# Mutations in a minibinder against a TusA family sulfurtransferase

The target was a sulfurtransferase TusA family protein from Piscirickettsiaceae.

Target sequence: MPSIKEHNPKEIIDATGLKCPMPVIKLQQAVRKLAEGEIVSIIFTDPGAEKDIKMWSKINRHHVIESLEEQTQALTSYQIFIKVKSTS

Starting binder sequence: NHKFRFKNPSPYILRFARTLARRTVETAKRKGYFAEGVRKYLEELEREIKEGSAQALADMIAIAPVVLN

Predicted structure:
């Protein structure tokens, strides 16, 4: 998973195997512990969670830095990098 | 903003939170989401709001549109 180190996230959330809306719930719980400007990454396998995470980020005014997809023969996994809301 | 607490949440805040949680659970059921996990999470947020947590209120406001949309 070479992309996991990209952007040097403070926390990487493993939401693989979780169905909507649980990935975004885990993201919200993790972001509570982070400061403005810190980067979190979330890895997930439910394709519906991408929409949830992007909508949630927009609502909270976080910045989605990058969305990545890795496809193997049997499984697609996704990773999103998010910069926590700037208050300045 | 993780430390803000209401001393006594108003009846309007409590009614709003309860209504929003109920609607969110009902919508998740219609969409085929895992309703039990959502229900438990929203019930915990509701309890935290009743105990005065401003963070729990903010969390409920942020998560509900994701589920309701």
């Amino acid at each position: 998973m070479p992309s996991i180190k990209e952007h040097n996230p403070k926390e990487i959330i493993d939401a693989t195997g979780l169905k909507c809306p649980m990935p975004v719930i885990k993201l919200q719980q993790a972001v509570r512990k982070l400061a403005e400007g810190e980067i979190v990454s979330i890895i997930f396998t439910d394709p519906g969670a991408e929409k949830d995470i992007k909508m949630w980020s927009k609502i909270n005014r976080h910045h989605v830095i990058e969305s990545l997809e890795e496809q193997t023969q049997a499984l697609t996994s996704y990773q999103i990098f998010i910069k926590v809301k700037s208050t300045s | 903003n993780h430390k803000f607490r209401f001393k006594n949440p108003s009846p309007y805040i409590l009614r709003f939170a309860r209504t929003l949680a109920r609607r969110t659970v009902e919508t998740a059921k219609r969409k085929g989401y895992f309703a039990e996990g959502v229900r438990k999470y929203l019930e915990e947020l509701e309890r935290e709001i009743k105990e005065g947590s401003a963070q729990a209120l903010a969390d409920m406001i942020a998560i509900a549109p994701v589920v309701l949309n």

All structures and mutation effects were computed predictions, and none was measured in the laboratory.

## The binder's third helix

By the model's reckoning, the A56I design was a weaker binder than the starting sequence, which served as the first baseline. Binder Ala56, in helix 3, had only grazed target Arg32. With isoleucine the complex could not be modelled reliably, perhaps because the site had little room for a larger side chain. Alanine was kept.

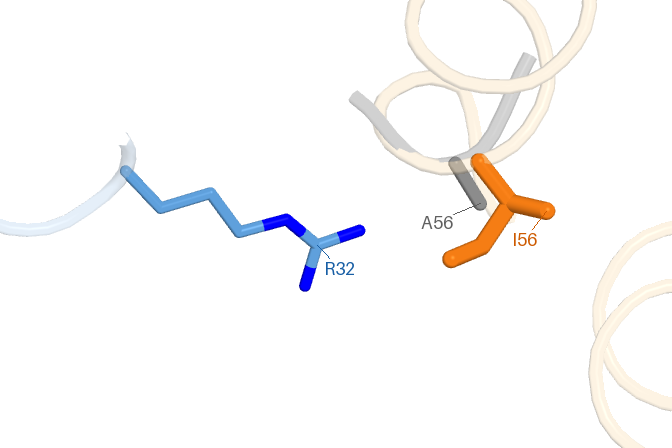
A56I overlaid on the earlier pose beside target Arg32, with the old side chain gray, the new one orange and target residues blue. The close-ups each come from a single predicted structure, whose polar contacts are dashed; the text goes by what most predictions agree on, which may be fewer bonds.

The Q55W/A62Y/N69W design looked like a worse binder than the baseline in the prediction. Binder Gln55 had rested against target Arg32, while Ala62 had brushed target Gln28, Trp56, Ile59 and Asn60, and the terminal Asn69 had just reached target Met55. The three bulky aromatics left the binder's placement uncertain, and all were dropped.

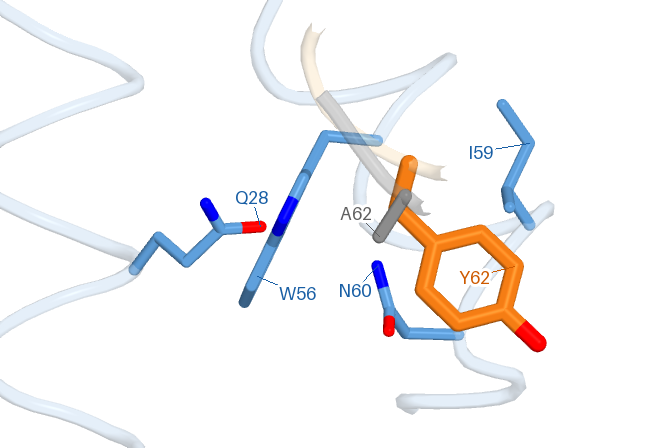
A62Y with target Gln28, Trp56, Ile59 and Asn60.

The L45Y/Q55Y/D59Y design was computationally classed as affinity-reducing and set aside. All three binder positions had lain near target Arg32, Leu45 reaching it only lightly from helix 2. Binder Asp59 had formed a salt bridge with that arginine and a backbone hydrogen bond to target Gln28. No dependable arrangement emerged, possibly because of the lost charge or the added bulk.

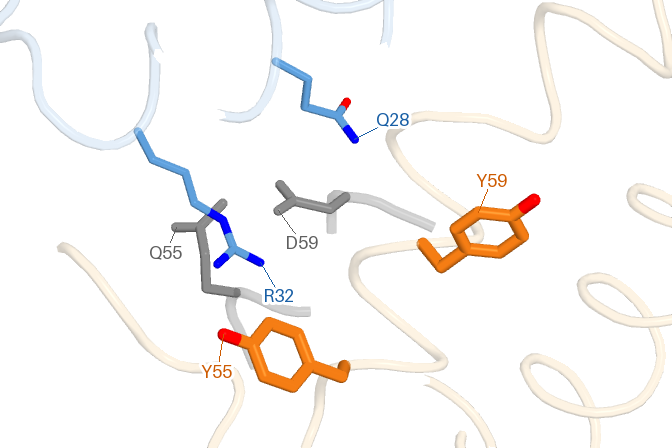
D59Y and Q55Y overlaid on the earlier pose, with target Gln28 and Arg32.

Bearing V66I, the binder was predicted to bind the target more strongly. Its Val66, in helix 3, had sat against target Asp52, Met55 and Trp56. Isoleucine kept these contacts and also reached target Val24, suggesting that one extra carbon filled this largely hydrophobic patch better. This design became the baseline.

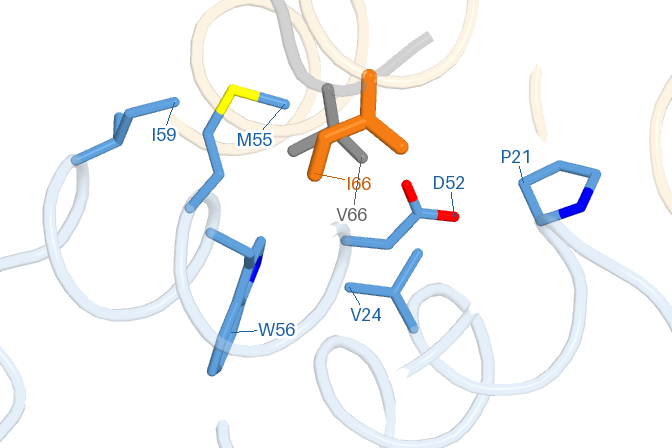
V66I with target Pro21, Val24, Asp52, Met55, Trp56 and Ile59.

## The binder's loop and adjoining helices

The model rated F34D/D59E a far stronger binder than the baseline. Binder Phe34, in the loop before helix 2, had made no lasting contact, whereas aspartate lay against target Lys19 and Met22 and formed a backbone-to-backbone hydrogen bond with target Cys20. Binder Glu59 preserved the interactions with target Gln28 and Arg32. The new contacts pointed to the loop as a source of the gain, although neither mutation was tested alone. Both were carried forward.

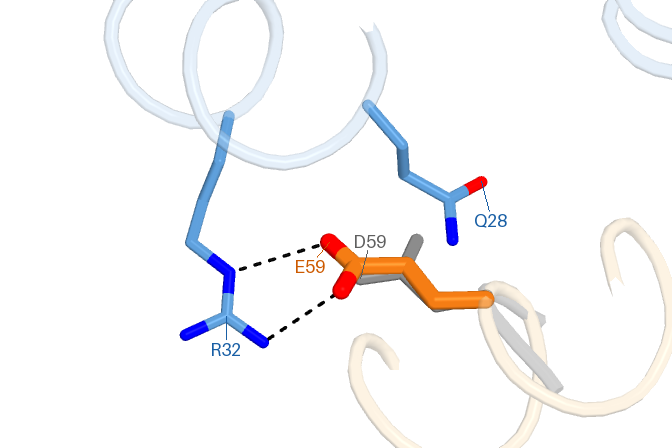
D59E with target Gln28 and Arg32.

As modelled, Y33I/Q55E/E59S appeared to be a far worse binder, and it was discarded. Binder Tyr33 had covered target Cys20 and Pro21, but isoleucine reached only the proline. Binder Glu55 made scant contact with target Arg32, and Ser59 lost the salt bridge to it while still contacting target Gln28. Looser contact at either site could have contributed.

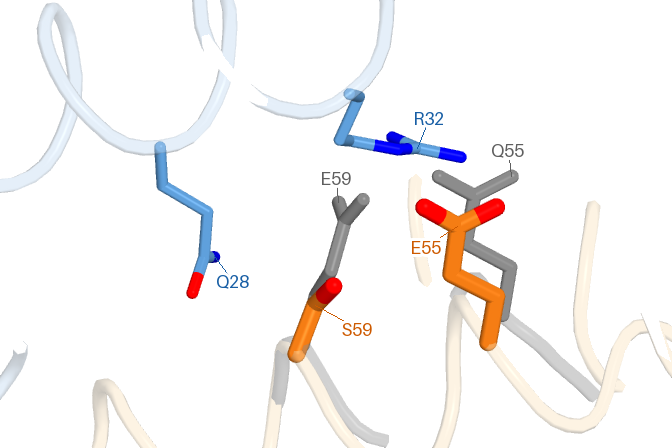
E59S and Q55E with target Gln28 and Arg32.

The prediction classed Y41F/A56K/I66H as strongly affinity-reducing, so the baseline stood. Phenylalanine lacked the hydroxyl with which binder Tyr41, in helix 2, had presumably hydrogen-bonded to target Gln28. Lysine added a positive charge near target Arg32, and histidine put a polar ring where isoleucine had met target Met55 and Trp56. No reliable complex was obtained to distinguish these possible causes.

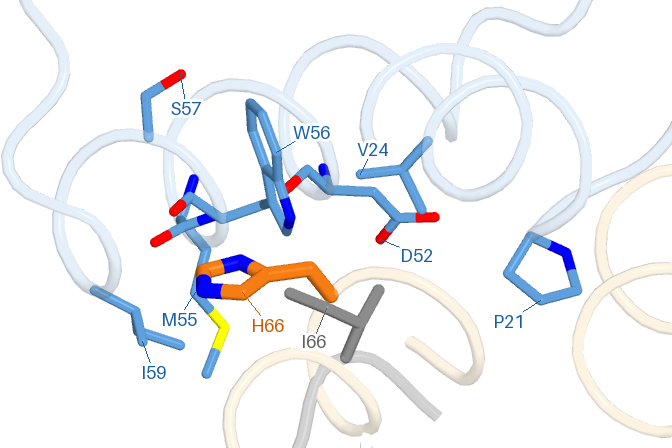
I66H overlaid on the earlier pose, with target residues including Val24, Asp52, Met55 and Trp56.

With D34E, the binder was expected to bind with about the same strength. Glutamate reproduced the contacts with target Lys19 and Met22 and the main-chain hydrogen bond to target Cys20, so side-chain length seemed to matter little. The baseline kept Asp34.

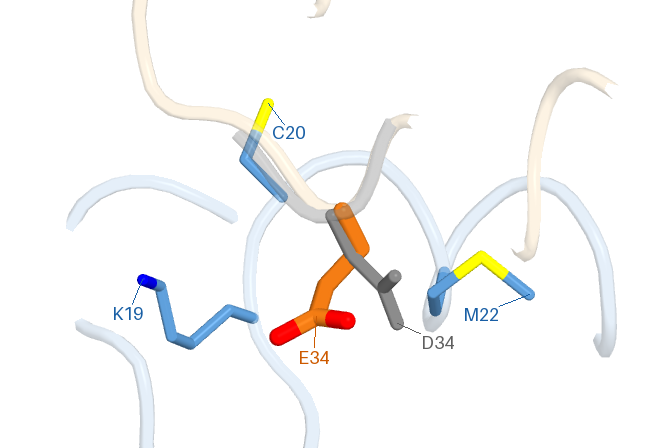
D34E with target Lys19, Cys20 and Met22.

By the model's estimate, Y33H was about as good a binder as the baseline. Histidine stayed against target Cys20 but gave up target Pro21, suggesting that a smaller ring sufficed at this loop position. Tyrosine was retained.

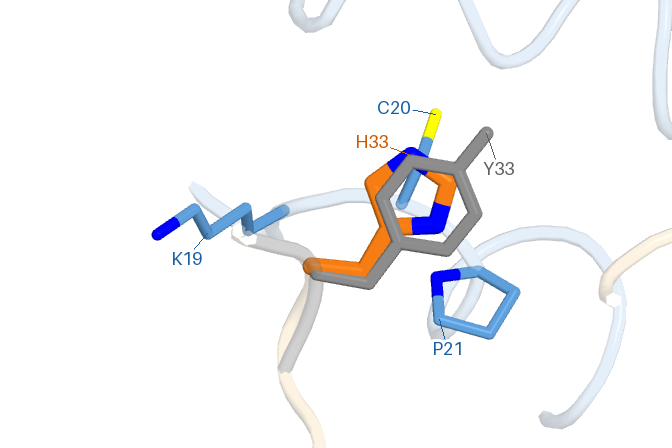
Y33H with target Lys19, Cys20 and Pro21.

## Around target Arg32 and Trp56

E48I looked like a far worse binder in the prediction and was rejected. Binder Glu48, in helix 2, had formed a second salt bridge with target Arg32, and the mutant could not be placed with confidence. The contacts did not establish why, although a β-branched side chain may have suited this helical site poorly.

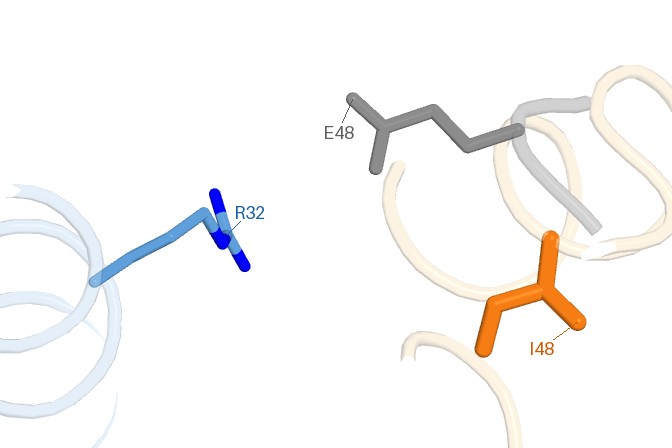
E48I with target Arg32.

V38E/A56L/E59I was computed to be strongly affinity-reducing and was not kept. It put a charge where binder Val38 had touched target Pro21, enlarged binder residue 56, and removed an acid paired with target Arg32. Any of these could have been responsible, and the binding geometry remained unresolved.

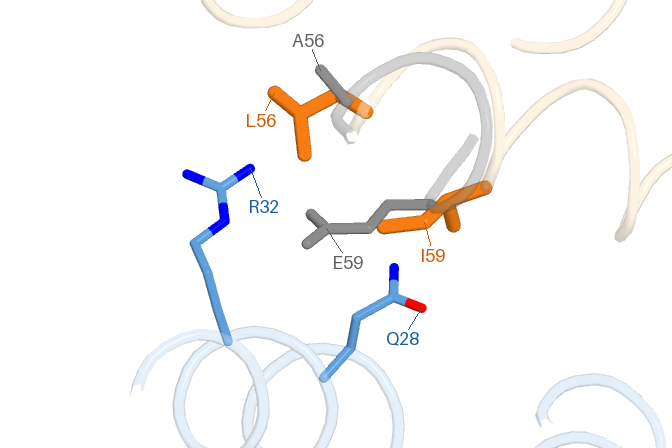
E59I and A56L overlaid on the earlier pose, with target Gln28 and Arg32.

Carrying H2N/E48L/I66V, the binder had roughly unchanged predicted affinity, and the baseline stayed. Binder residue 2 remained without a stable contact, and Val66 still met target Asp52, Met55 and Trp56. Binder Leu48 lost the salt bridge to target Arg32, while Glu59 settled against that arginine. Hydrogen bonds from binder Tyr41 and Glu59 to target Gln28 also disappeared. The Glu48 salt bridge thus seemed dispensable here. Leucine may have suited the helix better than isoleucine had, though the accompanying mutations clouded the comparison.

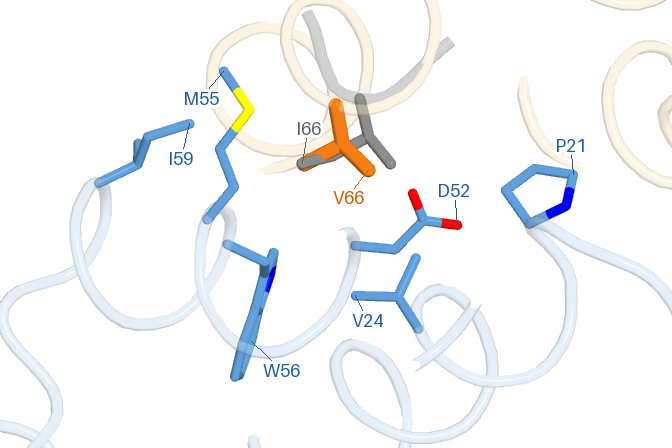
I66V with target Pro21, Val24, Asp52, Met55, Trp56 and Ile59.

The model judged E59H/I66L a far weaker binder than the baseline. Histidine removed the negative charge facing target Arg32, and leucine changed the shape of the side chain against target Met55 and Trp56. No trustworthy structure resulted, and both mutations were dropped without their effects being separated.

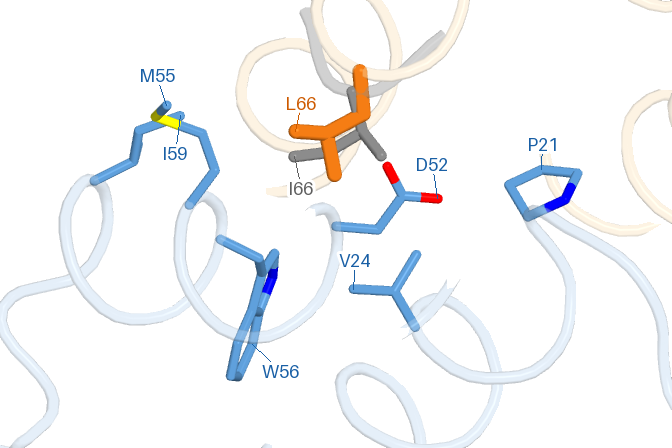
I66L with target Pro21, Val24, Asp52, Met55, Trp56 and Ile59.

## The binder's loops and third helix

H2L looked neither better nor worse than the baseline in predicted binding. Neither side chain made a persistent target contact from this N-terminal position, which probably explained the tolerance. Elsewhere, binder Glu59 gained packing against target Arg32. His2 was kept.

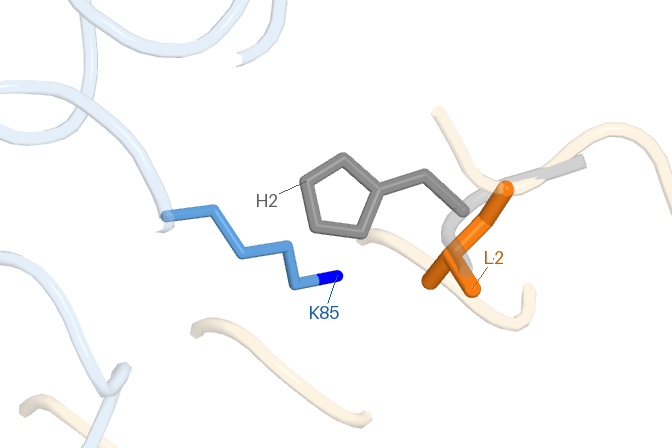
H2L with target Lys85.

Q55R/A58H/A62S was classed by the prediction as affinity-enhancing and became the baseline. Binder Ala58 and Ala62 had offered little or no contact, whereas His58 and Ser62 both hydrogen-bonded to target Asn60. Binder Arg55 lay against target Arg32 despite their like charges, and Glu59 gained packing there. The binder's Glu48 salt bridge was lost, as were the hydrogen bonds from Tyr41 and Glu59 to target Gln28. The new bonds plausibly outweighed these losses, but no single mutation could be credited.

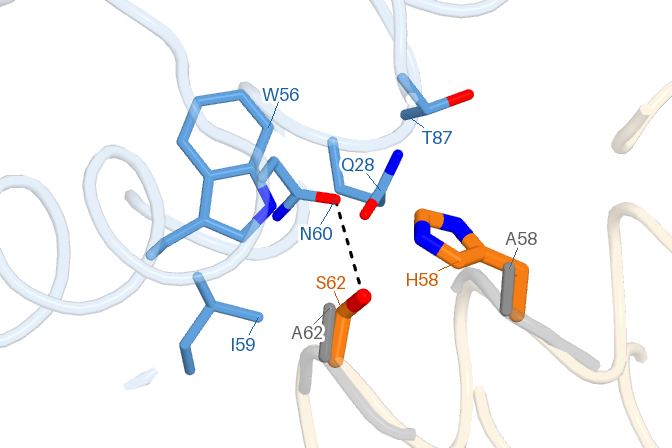
A62S and A58H with target Gln28, Trp56, Ile59, Asn60 and Thr87.

Bearing D34H, the binder was modelled as binding about as strongly as before. Histidine lost contact with target Lys19 but retained target Met22 and the backbone hydrogen bond to target Cys20. Main-chain pairing therefore seemed more important here than negative charge. Asp34 remained in the baseline.

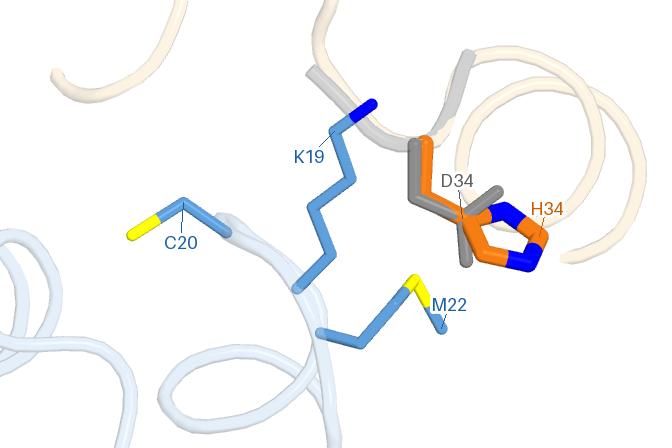
D34H with target Lys19, Cys20 and Met22.

By the model's reckoning, G32Q/Y33E/E59S was a far weaker binder, and it was discarded. In the binder's loop, Gln32 lost glycine's glancing contact with target Lys19, Asp34 also left that lysine, and Glu33 shifted from target Cys20 and Pro21 to Met22. Binder Ser59 made a backbone hydrogen bond to target Gln28, but both it and Arg55 lost target Arg32. As in the earlier E59S design, the loop and helix effects could not be separated.

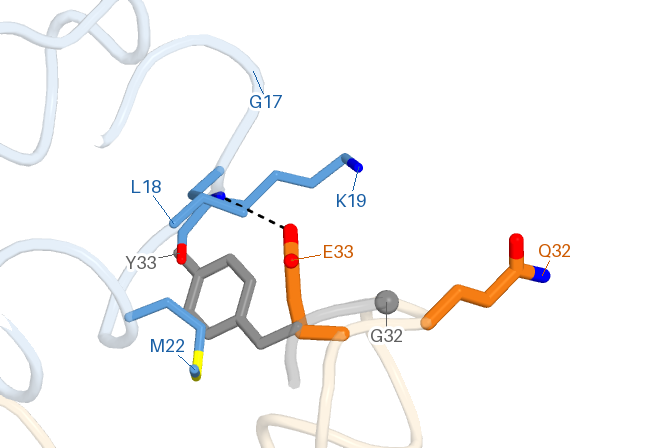
Y33E and G32Q with target Gly17, Leu18, Lys19 and Met22, the old binder overlaid on the new pose.

## The interface as a whole

The best design combined F34D, Q55R, A58H, D59E, A62S and V66I. It was predicted to bind far better than the starting sequence, with a confidently modelled interface.

Final binder sequence: NHKFRFKNPSPYILRFARTLARRTVETAKRKGYDAEGVRKYLEELEREIKEGSARALHEMISIAPIVLN

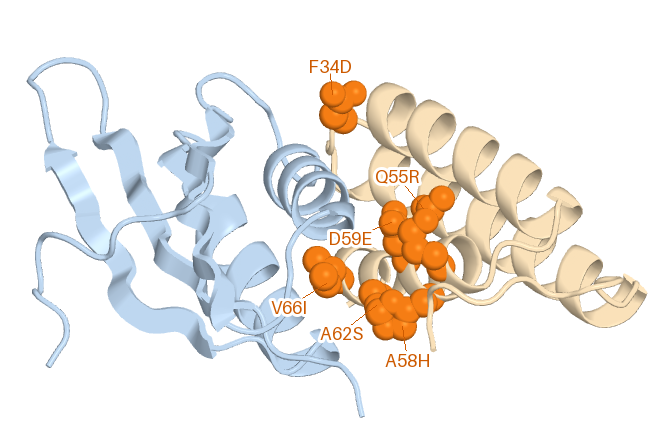
The final complex, with the target pale blue, the binder pale orange and side chains that differ from the start as orange spheres.

The predictions favored a binder loop whose backbone paired with target Cys20, with aspartate, glutamate or histidine at position 34 and tyrosine or histidine at 33. They also favored hydrophobic cover across the target's surface. Binder Val38 and Val67 met target Pro21, Tyr41 and Ile63 met target Ile25, and Ile66 occupied the patch around target Val24, Met55 and Trp56. At position 66, isoleucine outperformed valine when tested alone.

Among polar positions, the predictions favored an acid at binder residue 59 to pair with target Arg32, and hydrogen-bonding side chains at 58 and 62 facing target Asn60, tested only together with Arg55. Every design lacking the acid at 59 fared worse, though each carried other mutations. The predictions disfavored isoleucine at binder position 48 and at 56. On the weaker evidence of combined mutations, they also argued against other large residues at 56, clusters of bulky aromatics, a charge at 38, isoleucine or glutamate at 33, and histidine or leucine at 66.